# Changing an antibody Fv against a clostridial alcohol dehydrogenase

Target, iron-containing alcohol dehydrogenase from *Clostridium butyricum* (possibly one domain of it): MLQQVEIKKLSNHTKNLGKSIFIVASPNGIKRTQSVIEESFYDTEKKLVFEAFNGECSKKEIDRLRQNLRENVCDIVIGIGGGKIFDTVKAVAYYEGIPVVR

Starting antibody Fv, heavy chain (H:) and light chain (L:), each numbered sequentially from its first residue: VH: EVQLVESGGGLVQPGGSLRLSCAASGYTFKVGDIHWVRQAPGKGLEWIGGINPKKGKTIFSPKFKGRFTISADTSKNTAYLQMNSLRAEDTAVYYCARSLNVYYLIYWGQGTLVTVSS VL: DIQMTQSPSSLSASVGDRVTITCRASSSSPDSYYHWYQQKPGKAPKLLIYSASLLQSGVPSRFSGSRSGTDFTLTISSLQPEDFATYYCQQSDFDTKPYTFGQGTKVEIK

The structures and outcomes below are all computed, not measured: each effect comes from comparing how a structure-prediction model scores the interface with and without the changes.

## Round 1: L:p.Pro30Gly + L:p.Tyr33Ser + L:p.Tyr50Leu + L:p.Phe94Val

These four changes trim the light chain. In CDR-L1, L:Pro30 bonds through its backbone to target Lys47 and rests against Asn72 and Val73, while L:Tyr33 hydrogen-bonds to the backbone of Leu48 and packs against it. Framework L:Tyr50 bonds to Gln34, and L:Phe94 in CDR-L3 covers Glu45, Lys46 and Lys47.

The round ranks about level with the starting design, which stays the running best. L:Gly30 keeps its backbone bond, but the other three new residues make little or no contact. The whole pose shifts: H:Arg98 loses its salt bridge with Glu39, while H:Tyr103 gains Lys47 and L:Leu54 gains Ile30. The new contacts may offset the lost ones.

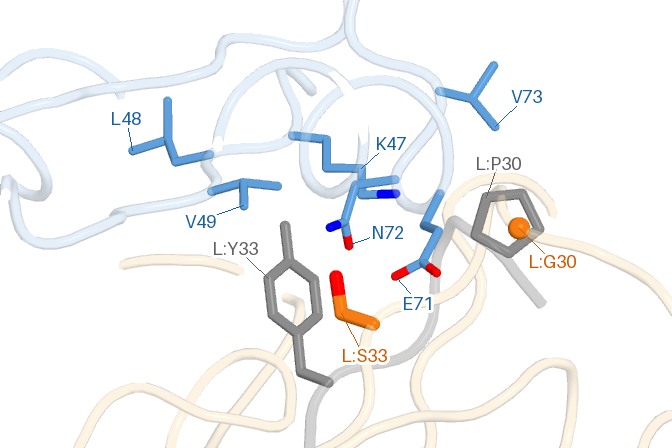
Close-up of L:p.Pro30Gly and L:p.Tyr33Ser near target Lys47, Leu48, Asn72 and Val73, with old side chains gray, new ones orange and target residues blue. Each close-up shows one of several predicted models, with close polar atoms joined by dashes; the text goes by what most predictions agree on, which may be fewer bonds.

## Round 2: H:p.Leu100Lys + L:p.Asp31Phe

H:Leu100, in CDR-H3, lies against target Glu38 and Glu39. L:Asp31, in CDR-L1, forms a salt bridge with Lys47.

Predicted binding is far weaker, and the running best stands. The model gives no dependable placement for this pair, so there are no new contacts to read. Phenylalanine carries no charge and cannot replace the salt bridge to Lys47, which may be part of the problem. Lysine should suit two glutamates by charge, so charge does not explain any harm at H:100.

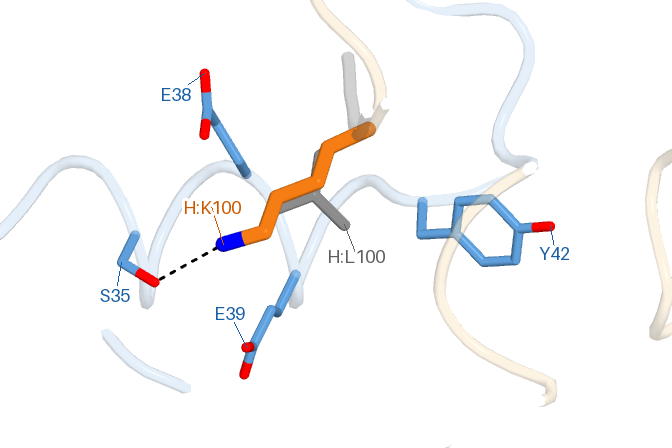
Close-up of H:p.Leu100Lys near target Ser35, Glu38, Glu39 and Tyr42.

## Round 3: H:p.Arg98Lys + L:p.Tyr33Gly

H:Arg98, in CDR-H3, pairs with target Glu39. L:Tyr33 holds Leu48 by a hydrogen bond to its backbone and by packing.

This combination also ranks far worse and is dropped. Its pose is too uncertain to show what replaces the old contacts. Lysine keeps the positive charge, whereas glycine has no side chain with which to hold Leu48, so the light-chain change is the easier one to suspect. The round does not separate the two.

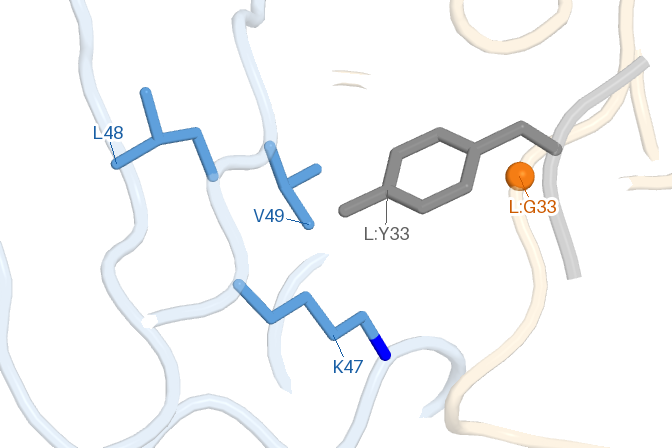
Close-up of L:p.Tyr33Gly near target Lys47, Leu48 and Val49.

## Round 4: H:p.Pro53Ala + L:p.Phe94Ile

H:Pro53, in CDR-H2, only grazes target Tyr42. L:Phe94 spreads over Glu45, Lys46 and Lys47.

The pair is computed to be strongly unfavorable, so the running best is unchanged. Again the model settles on no reliable pose. Isoleucine is greasy like phenylalanine but lacks the flat aromatic ring, which may matter beside the two lysines. Any part played by H:Ala53 remains hidden.

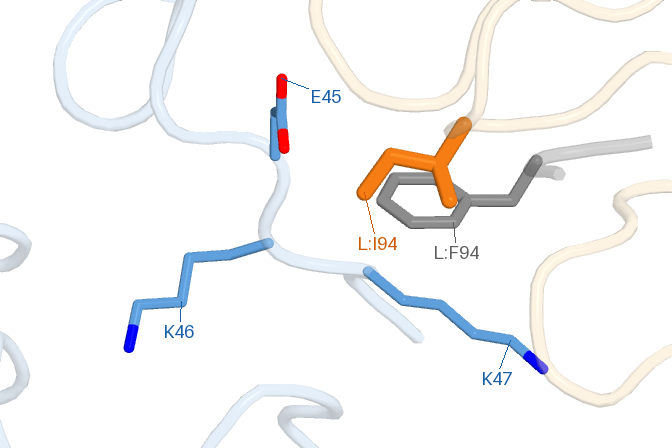
Close-up of L:p.Phe94Ile near target Glu45, Lys46 and Lys47.

## Round 5: H:p.Lys30Thr + H:p.Asn101Val

H:Lys30, in CDR-H1, has only slight contact with target Tyr42. H:Asn101, in CDR-H3, hydrogen-bonds to the backbone of Phe41 and packs against Phe41 and Leu48.

The modelled interaction gets stronger, and both changes are carried forward in a new running best. H:Val101 gives up the side-chain hydrogen bond but touches Glu38, Phe41, Tyr42 and Leu48, and its backbone bonds to Glu38, as does that of H:Val102. A greasy valine probably suits Phe41 and Leu48 better than a polar asparagine. H:Thr30 touches Tyr42 as lightly as lysine did.

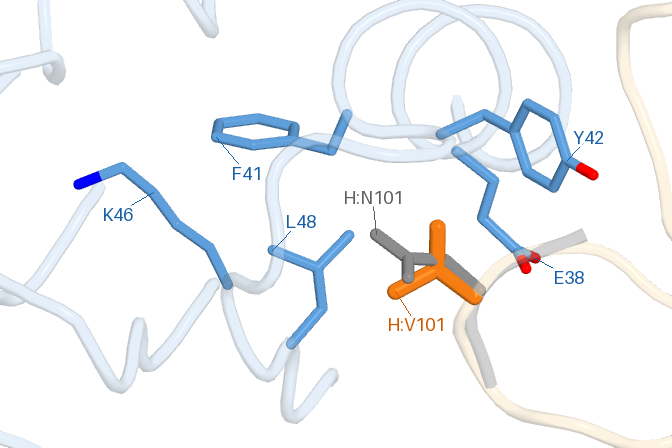
Close-up of H:p.Asn101Val near target Glu38, Phe41, Tyr42 and Leu48.

## Round 6: H:p.Gly32Ser + H:p.Tyr104Ser

H:Gly32, in CDR-H1, sits at the edge of target Tyr42. H:Tyr104, in CDR-H3, hydrogen-bonds to Glu38 and packs against it.

The double change is expected to be a weaker binder, and neither part is kept. H:Ser104 has no lasting contact with the target, and H:Val101 loses its packing on Glu38, Phe41 and Leu48. H:Asn52 gains Tyr42 and H:Leu100 gains Ser35. Losing valine's greasy contacts probably costs more than these gains return, though which change causes the loss is unclear.

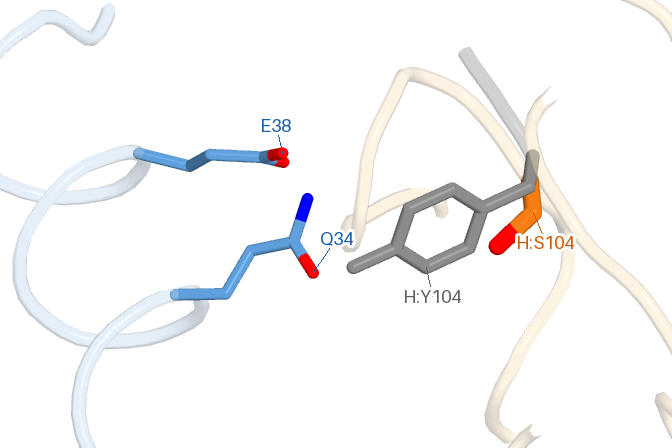
Close-up of H:p.Tyr104Ser near target Gln34 and Glu38.

## Round 7: H:p.Val31Ile + H:p.Gly32Pro

Both changes fall in CDR-H1. H:Val31 packs against target Glu39 and Tyr42, and H:Gly32 lies close by with light contact to Tyr42.

The round ranks far worse, leaving the running best in place. No trustworthy pose emerges. Isoleucine is only a little larger than valine, but proline stiffens a backbone that glycine leaves free, so H:Pro32 is the likelier culprit.

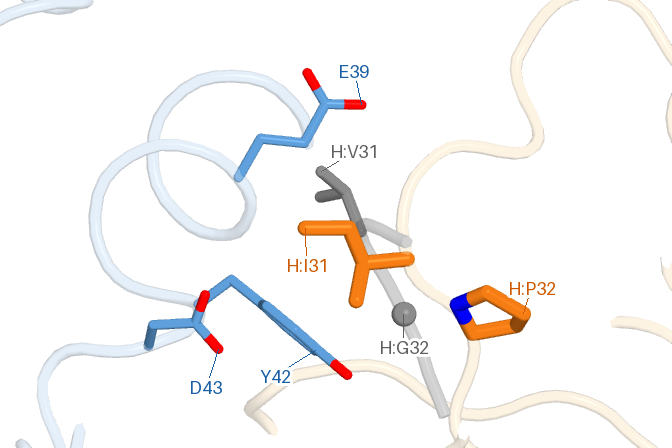
Close-up of H:p.Val31Ile and H:p.Gly32Pro near target Glu39, Tyr42 and Asp43.

## Round 8: H:p.Pro53Tyr + H:p.Tyr104Trp + L:p.Tyr33Arg + L:p.Leu54Ile

H:Pro53 still just reaches target Tyr42, and H:Tyr104 still bonds to Glu38. L:Tyr33 holds the backbone of Leu48, and L:Leu54, in CDR-L2, packs against Phe50.

Predicted binding falls sharply, and all four changes are discarded. With no confident structure, their effects cannot be told apart. One plausible contributor is L:Arg33, which brings a positive charge close to Lys47.

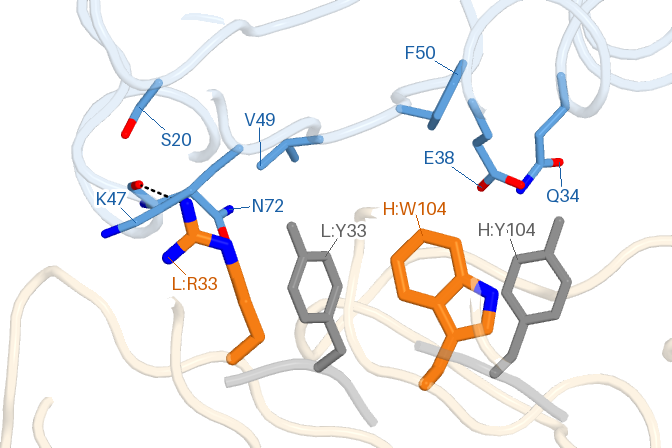
Close-up of L:p.Tyr33Arg and H:p.Tyr104Trp near target Gln34, Glu38, Lys47 and Phe50.

## Round 9: H:p.Leu100His + L:p.Asp31Tyr

The two positions from round 2 change again. H:Leu100 packs against target Glu38 and Glu39. In the running best, L:Asp31 is near Lys47 but makes only light contact.

The result is again far worse, and the running best holds. The predicted complex is too uncertain for its contacts to be described. Histidine, like lysine, is more polar than leucine, and tyrosine, like phenylalanine, lacks aspartate's negative charge. Either loss could matter, and because the positions change together both times, neither can be blamed alone.

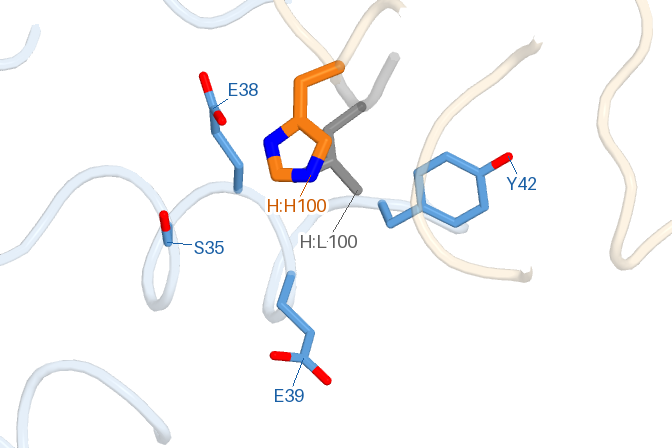
Close-up of H:p.Leu100His near target Ser35, Glu38, Glu39 and Tyr42.

## Round 10: H:p.Asn52Lys + L:p.Tyr50Thr

H:Asn52, in CDR-H2, hydrogen-bonds to target Asp43. Framework L:Tyr50 bonds to Gln34 and packs against it.

This pair is computed to be favorable, and both changes join the running best. That is not obvious from the contacts: H:Lys52 merely brushes Tyr42, L:Thr50 has only a slight touch on Gln34, and H:Lys55 loses its salt bridge with Asp43. The one gain is L:Leu54 packing against Ile30. Removing the bulk of L:Tyr50 may make room for it, since the same contact appeared with L:Leu50 in round 1.

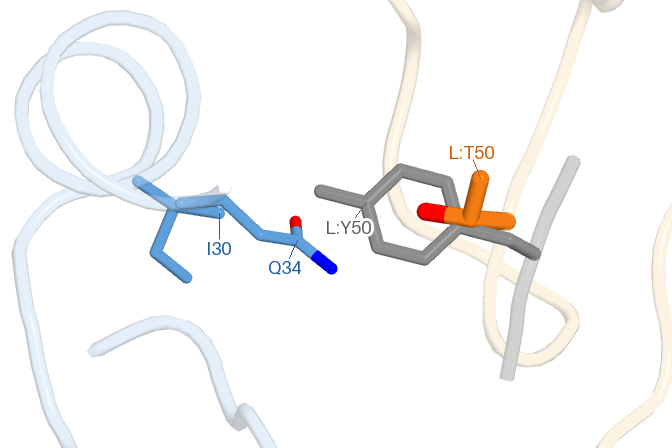
Close-up of L:p.Tyr50Thr near target Ile30 and Gln34.

## Round 11: H:p.Ile106Gln + L:p.Tyr99Ile

H:Ile106, late in CDR-H3, and L:Tyr99, in CDR-L3, have no settled contact with the target.

The round comes out level with the running best, so neither change is adopted. H:Gln106 now hydrogen-bonds to target Ser35, as its polar side chain allows, while L:Ile99 remains out of contact. Elsewhere H:Lys52 forms a salt bridge with Asp43, H:Leu100 reaches Ser35 and H:Tyr104 reaches Gln34, but H:Val101 loses Tyr42. The contacts do not explain why these gains bring no predicted benefit.

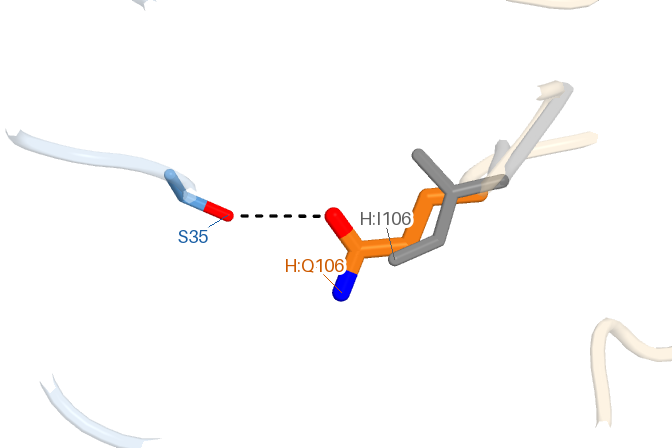
Close-up of H:p.Ile106Gln near target Ser35.

## Round 12: H:p.Pro53Leu + H:p.Arg98His

H:Pro53 has its usual slight contact with target Tyr42, and H:Arg98 forms a salt bridge with Glu39.

The modelled interaction gets weaker, and the running best is retained. H:Leu53 does no more than proline did, while H:His98 loses hold of Glu39. H:Asp33 also stops packing on Tyr42, and L:Asp31 loses its salt bridge with Lys47; H:Lys54 gains a contact with Asp43. Histidine is often uncharged, so it is probably a poorer partner for glutamate than arginine.

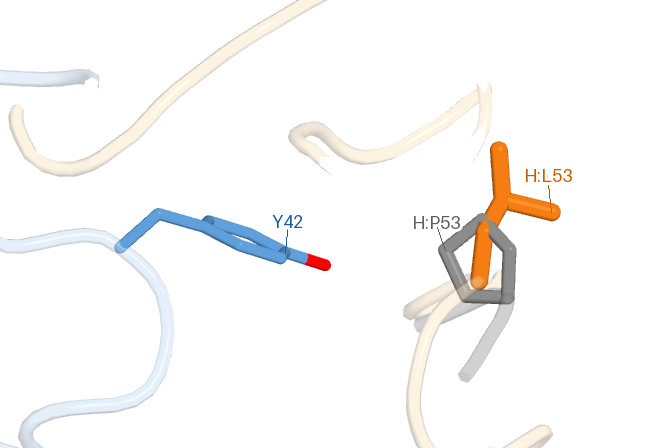
Close-up of H:p.Pro53Leu near target Tyr42.

## Round 13: H:p.Asp33Ala + H:p.Val101Asn + L:p.Ser29Thr + L:p.Phe94Ser

H:Asp33, in CDR-H1, hydrogen-bonds to target Tyr42 and packs against it. H:Val101 covers Glu38, Tyr42 and Leu48, and L:Phe94 covers Glu45, Lys46 and Lys47. L:Ser29, in CDR-L1, is out of contact.

The set ranks far worse and goes no further. The model finds no firm pose. Three contacting residues change at once, each to one less able to repeat its contacts: alanine cannot make the side-chain hydrogen bond, asparagine is more polar than valine, and serine is much smaller than phenylalanine. Their separate shares are unknown.

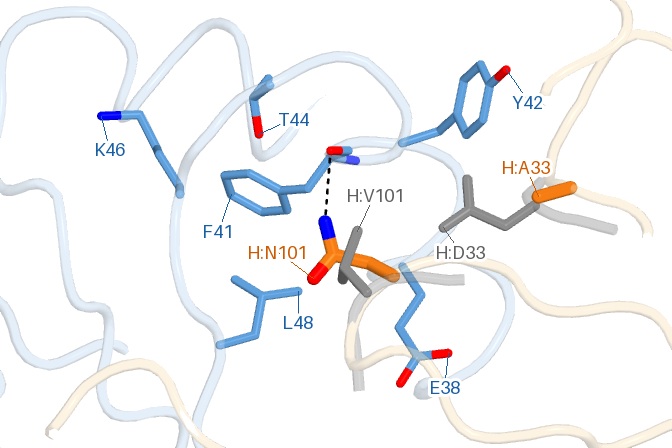
Close-up of H:p.Val101Asn and H:p.Asp33Ala near target Glu38, Phe41, Tyr42 and Leu48.

## Round 14: H:p.Gly32Leu + H:p.Tyr104Lys

In the running best, the backbone of H:Gly32 hydrogen-bonds to target Tyr42. H:Tyr104 bonds to Glu38 and packs against it.

Together the changes are expected to make a far weaker binder, so they are rejected. No reliable contacts can be reported. Lysine's charge should suit Glu38, so the bulk of leucine where glycine had no side chain is the simpler suspect.

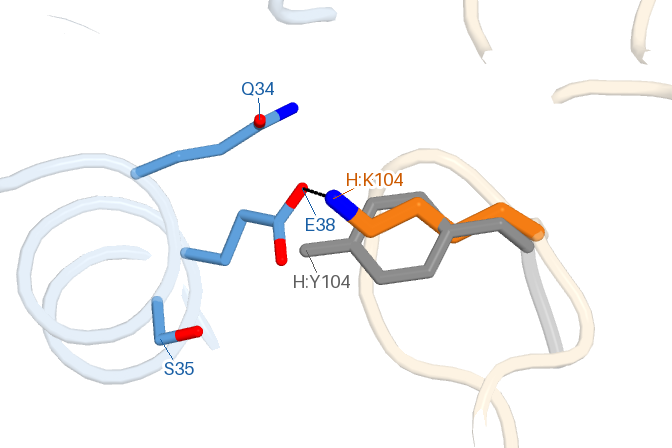
Close-up of H:p.Tyr104Lys near target Gln34, Ser35 and Glu38.

## Round 15: L:p.Pro30Leu + L:p.Leu55Val

L:Pro30 bonds through its backbone to target Lys47 and packs against Asn72 and Val73. L:Leu55, in CDR-L2, lightly touches Lys31.

Predicted binding is weaker, and the running best stays as it is. L:Leu30 keeps the backbone bond but loses the packing on Asn72 and Val73, just as L:Gly30 did in round 1. Proline's compact, rigid ring may fit this spot better than a flexible leucine. L:Val55 touches Lys31 much as leucine did.

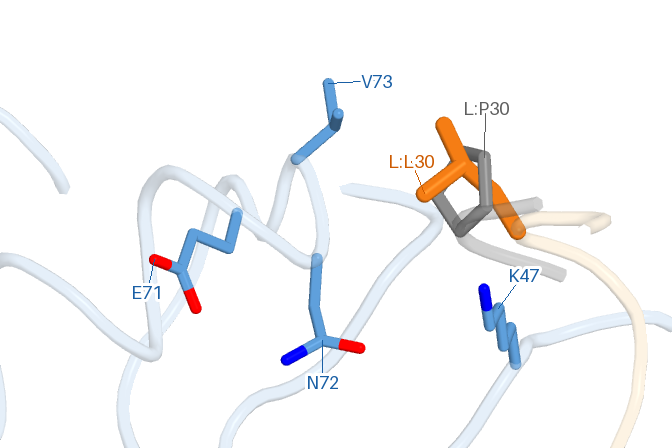
Close-up of L:p.Pro30Leu near target Lys47, Glu71, Asn72 and Val73.

## Round 16: H:p.Thr30Lys + H:p.Gly32Ser

The first change restores the starting lysine at H:30, where threonine lightly touches target Tyr42 and Asp43. The second replaces H:Gly32, whose backbone bonds to Tyr42.

This version ranks worse, and threonine and glycine both stay. H:Ser32 loses the backbone bond, and H:Lys30 no longer reaches Asp43, although H:Leu100 gains Ser35. Even serine's small side chain may disturb the backbone here, but the reversal at H:30 could also contribute.

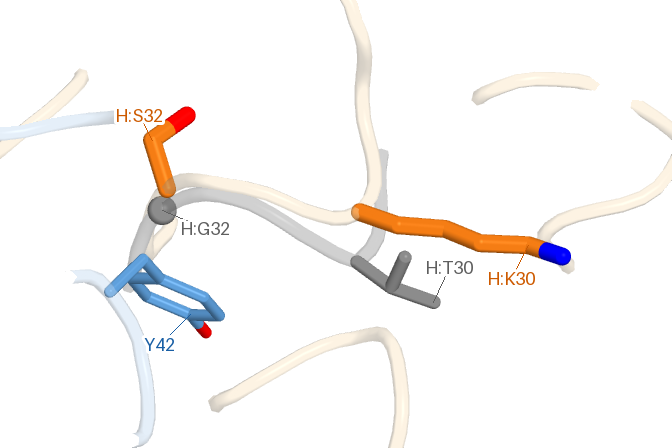
Close-up of H:p.Thr30Lys and H:p.Gly32Ser near target Tyr42.

## Round 17: H:p.Tyr104Ala + L:p.Ser53Thr + L:p.Pro98Leu + L:p.Tyr99Ile

H:Tyr104 hydrogen-bonds to target Glu38 and packs against it. L:Ser53, in CDR-L2, and L:Pro98 and L:Tyr99, in CDR-L3, make no settled contact.

The combination ranks better, and all four changes enter the running best. H:Ala104 loses the contact with Glu38, and the three light-chain residues remain away from the target. Meanwhile H:Asp33 adds a backbone hydrogen bond to Tyr42 and H:Leu100 gains Ser35, while H:Val101 loses Tyr42. These gains may help, but the contacts do not show which change produces them.

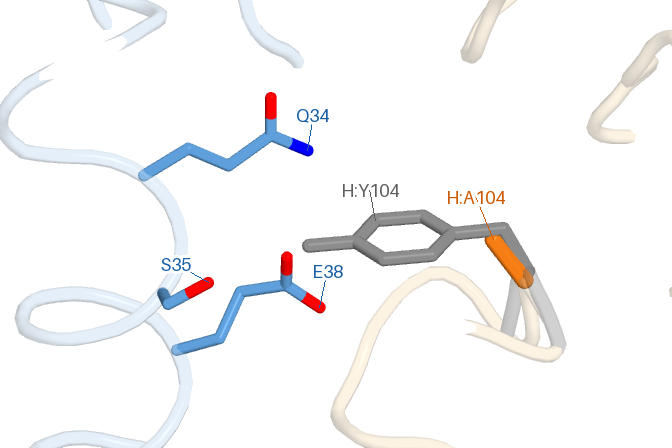
Close-up of H:p.Tyr104Ala near target Gln34, Ser35 and Glu38.

## The overall best design

The round 17 design is the overall best and ranks far better than the start. It combines the changes from rounds 5, 10 and 17.

Final antibody Fv, heavy and light chains: VH: EVQLVESGGGLVQPGGSLRLSCAASGYTFTVGDIHWVRQAPGKGLEWIGGIKPKKGKTIFSPKFKGRFTISADTSKNTAYLQMNSLRAEDTAVYYCARSLVVYALIYWGQGTLVTVSS VL: DIQMTQSPSSLSASVGDRVTITCRASSSSPDSYYHWYQQKPGKAPKLLITSATLLQSGVPSRFSGSRSGTDFTLTISSLQPEDFATYYCQQSDFDTKLITFGQGTKVEIK

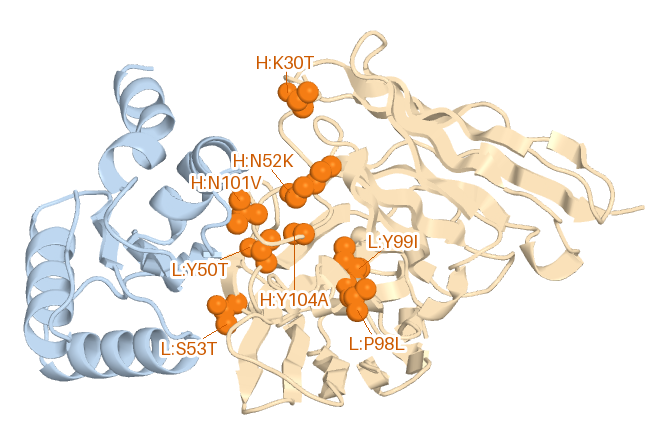
The whole final complex, with the target pale blue, the antibody pale orange and the side chains that differ from the start shown as orange spheres.

## What this target wants from a binder

The predictions favor a heavy chain that sets greasy side chains against the target's Glu38 to Tyr42 stretch and Leu48. H:Val101 is the clearest case: valine arrives in a better-ranked round, and a return to asparagine falls in a far worse one, though never alone. H:Val31 and H:Leu100 also belong to this surface, and polar replacements at H:100 appear only in far worse rounds.

Charge and polarity matter around it. H:Arg98 pairs with Glu39, H:Asp33 bonds to Tyr42, and L:Asp31 and L:Lys97 pair with Lys47 and Glu45. Keeping these is the cautious choice, although most were tested only in combination and L:Lys97 not at all. By contrast, the final design ranks well without the starting salt bridges to Asp43.

On the light chain, the predictions lean towards proline at L:30, tyrosine at L:33, leucine at L:54 and an aromatic ring at L:94. Round 1 tempers this, since smaller residues at three of these positions came out level once the pose shifted. A smaller residue at L:50 appears acceptable.

Glycine is the safest choice at H:32: serine, proline and leucine all appear in losing rounds. Replacements for H:Pro53 fare no better, again always in company. H:104 remains open, because alanine sits in the best design while serine, tryptophan and lysine sit in weaker ones. Above all, avoid bulk at H:32, lost charge at L:31 and polar side chains at H:100 and H:101.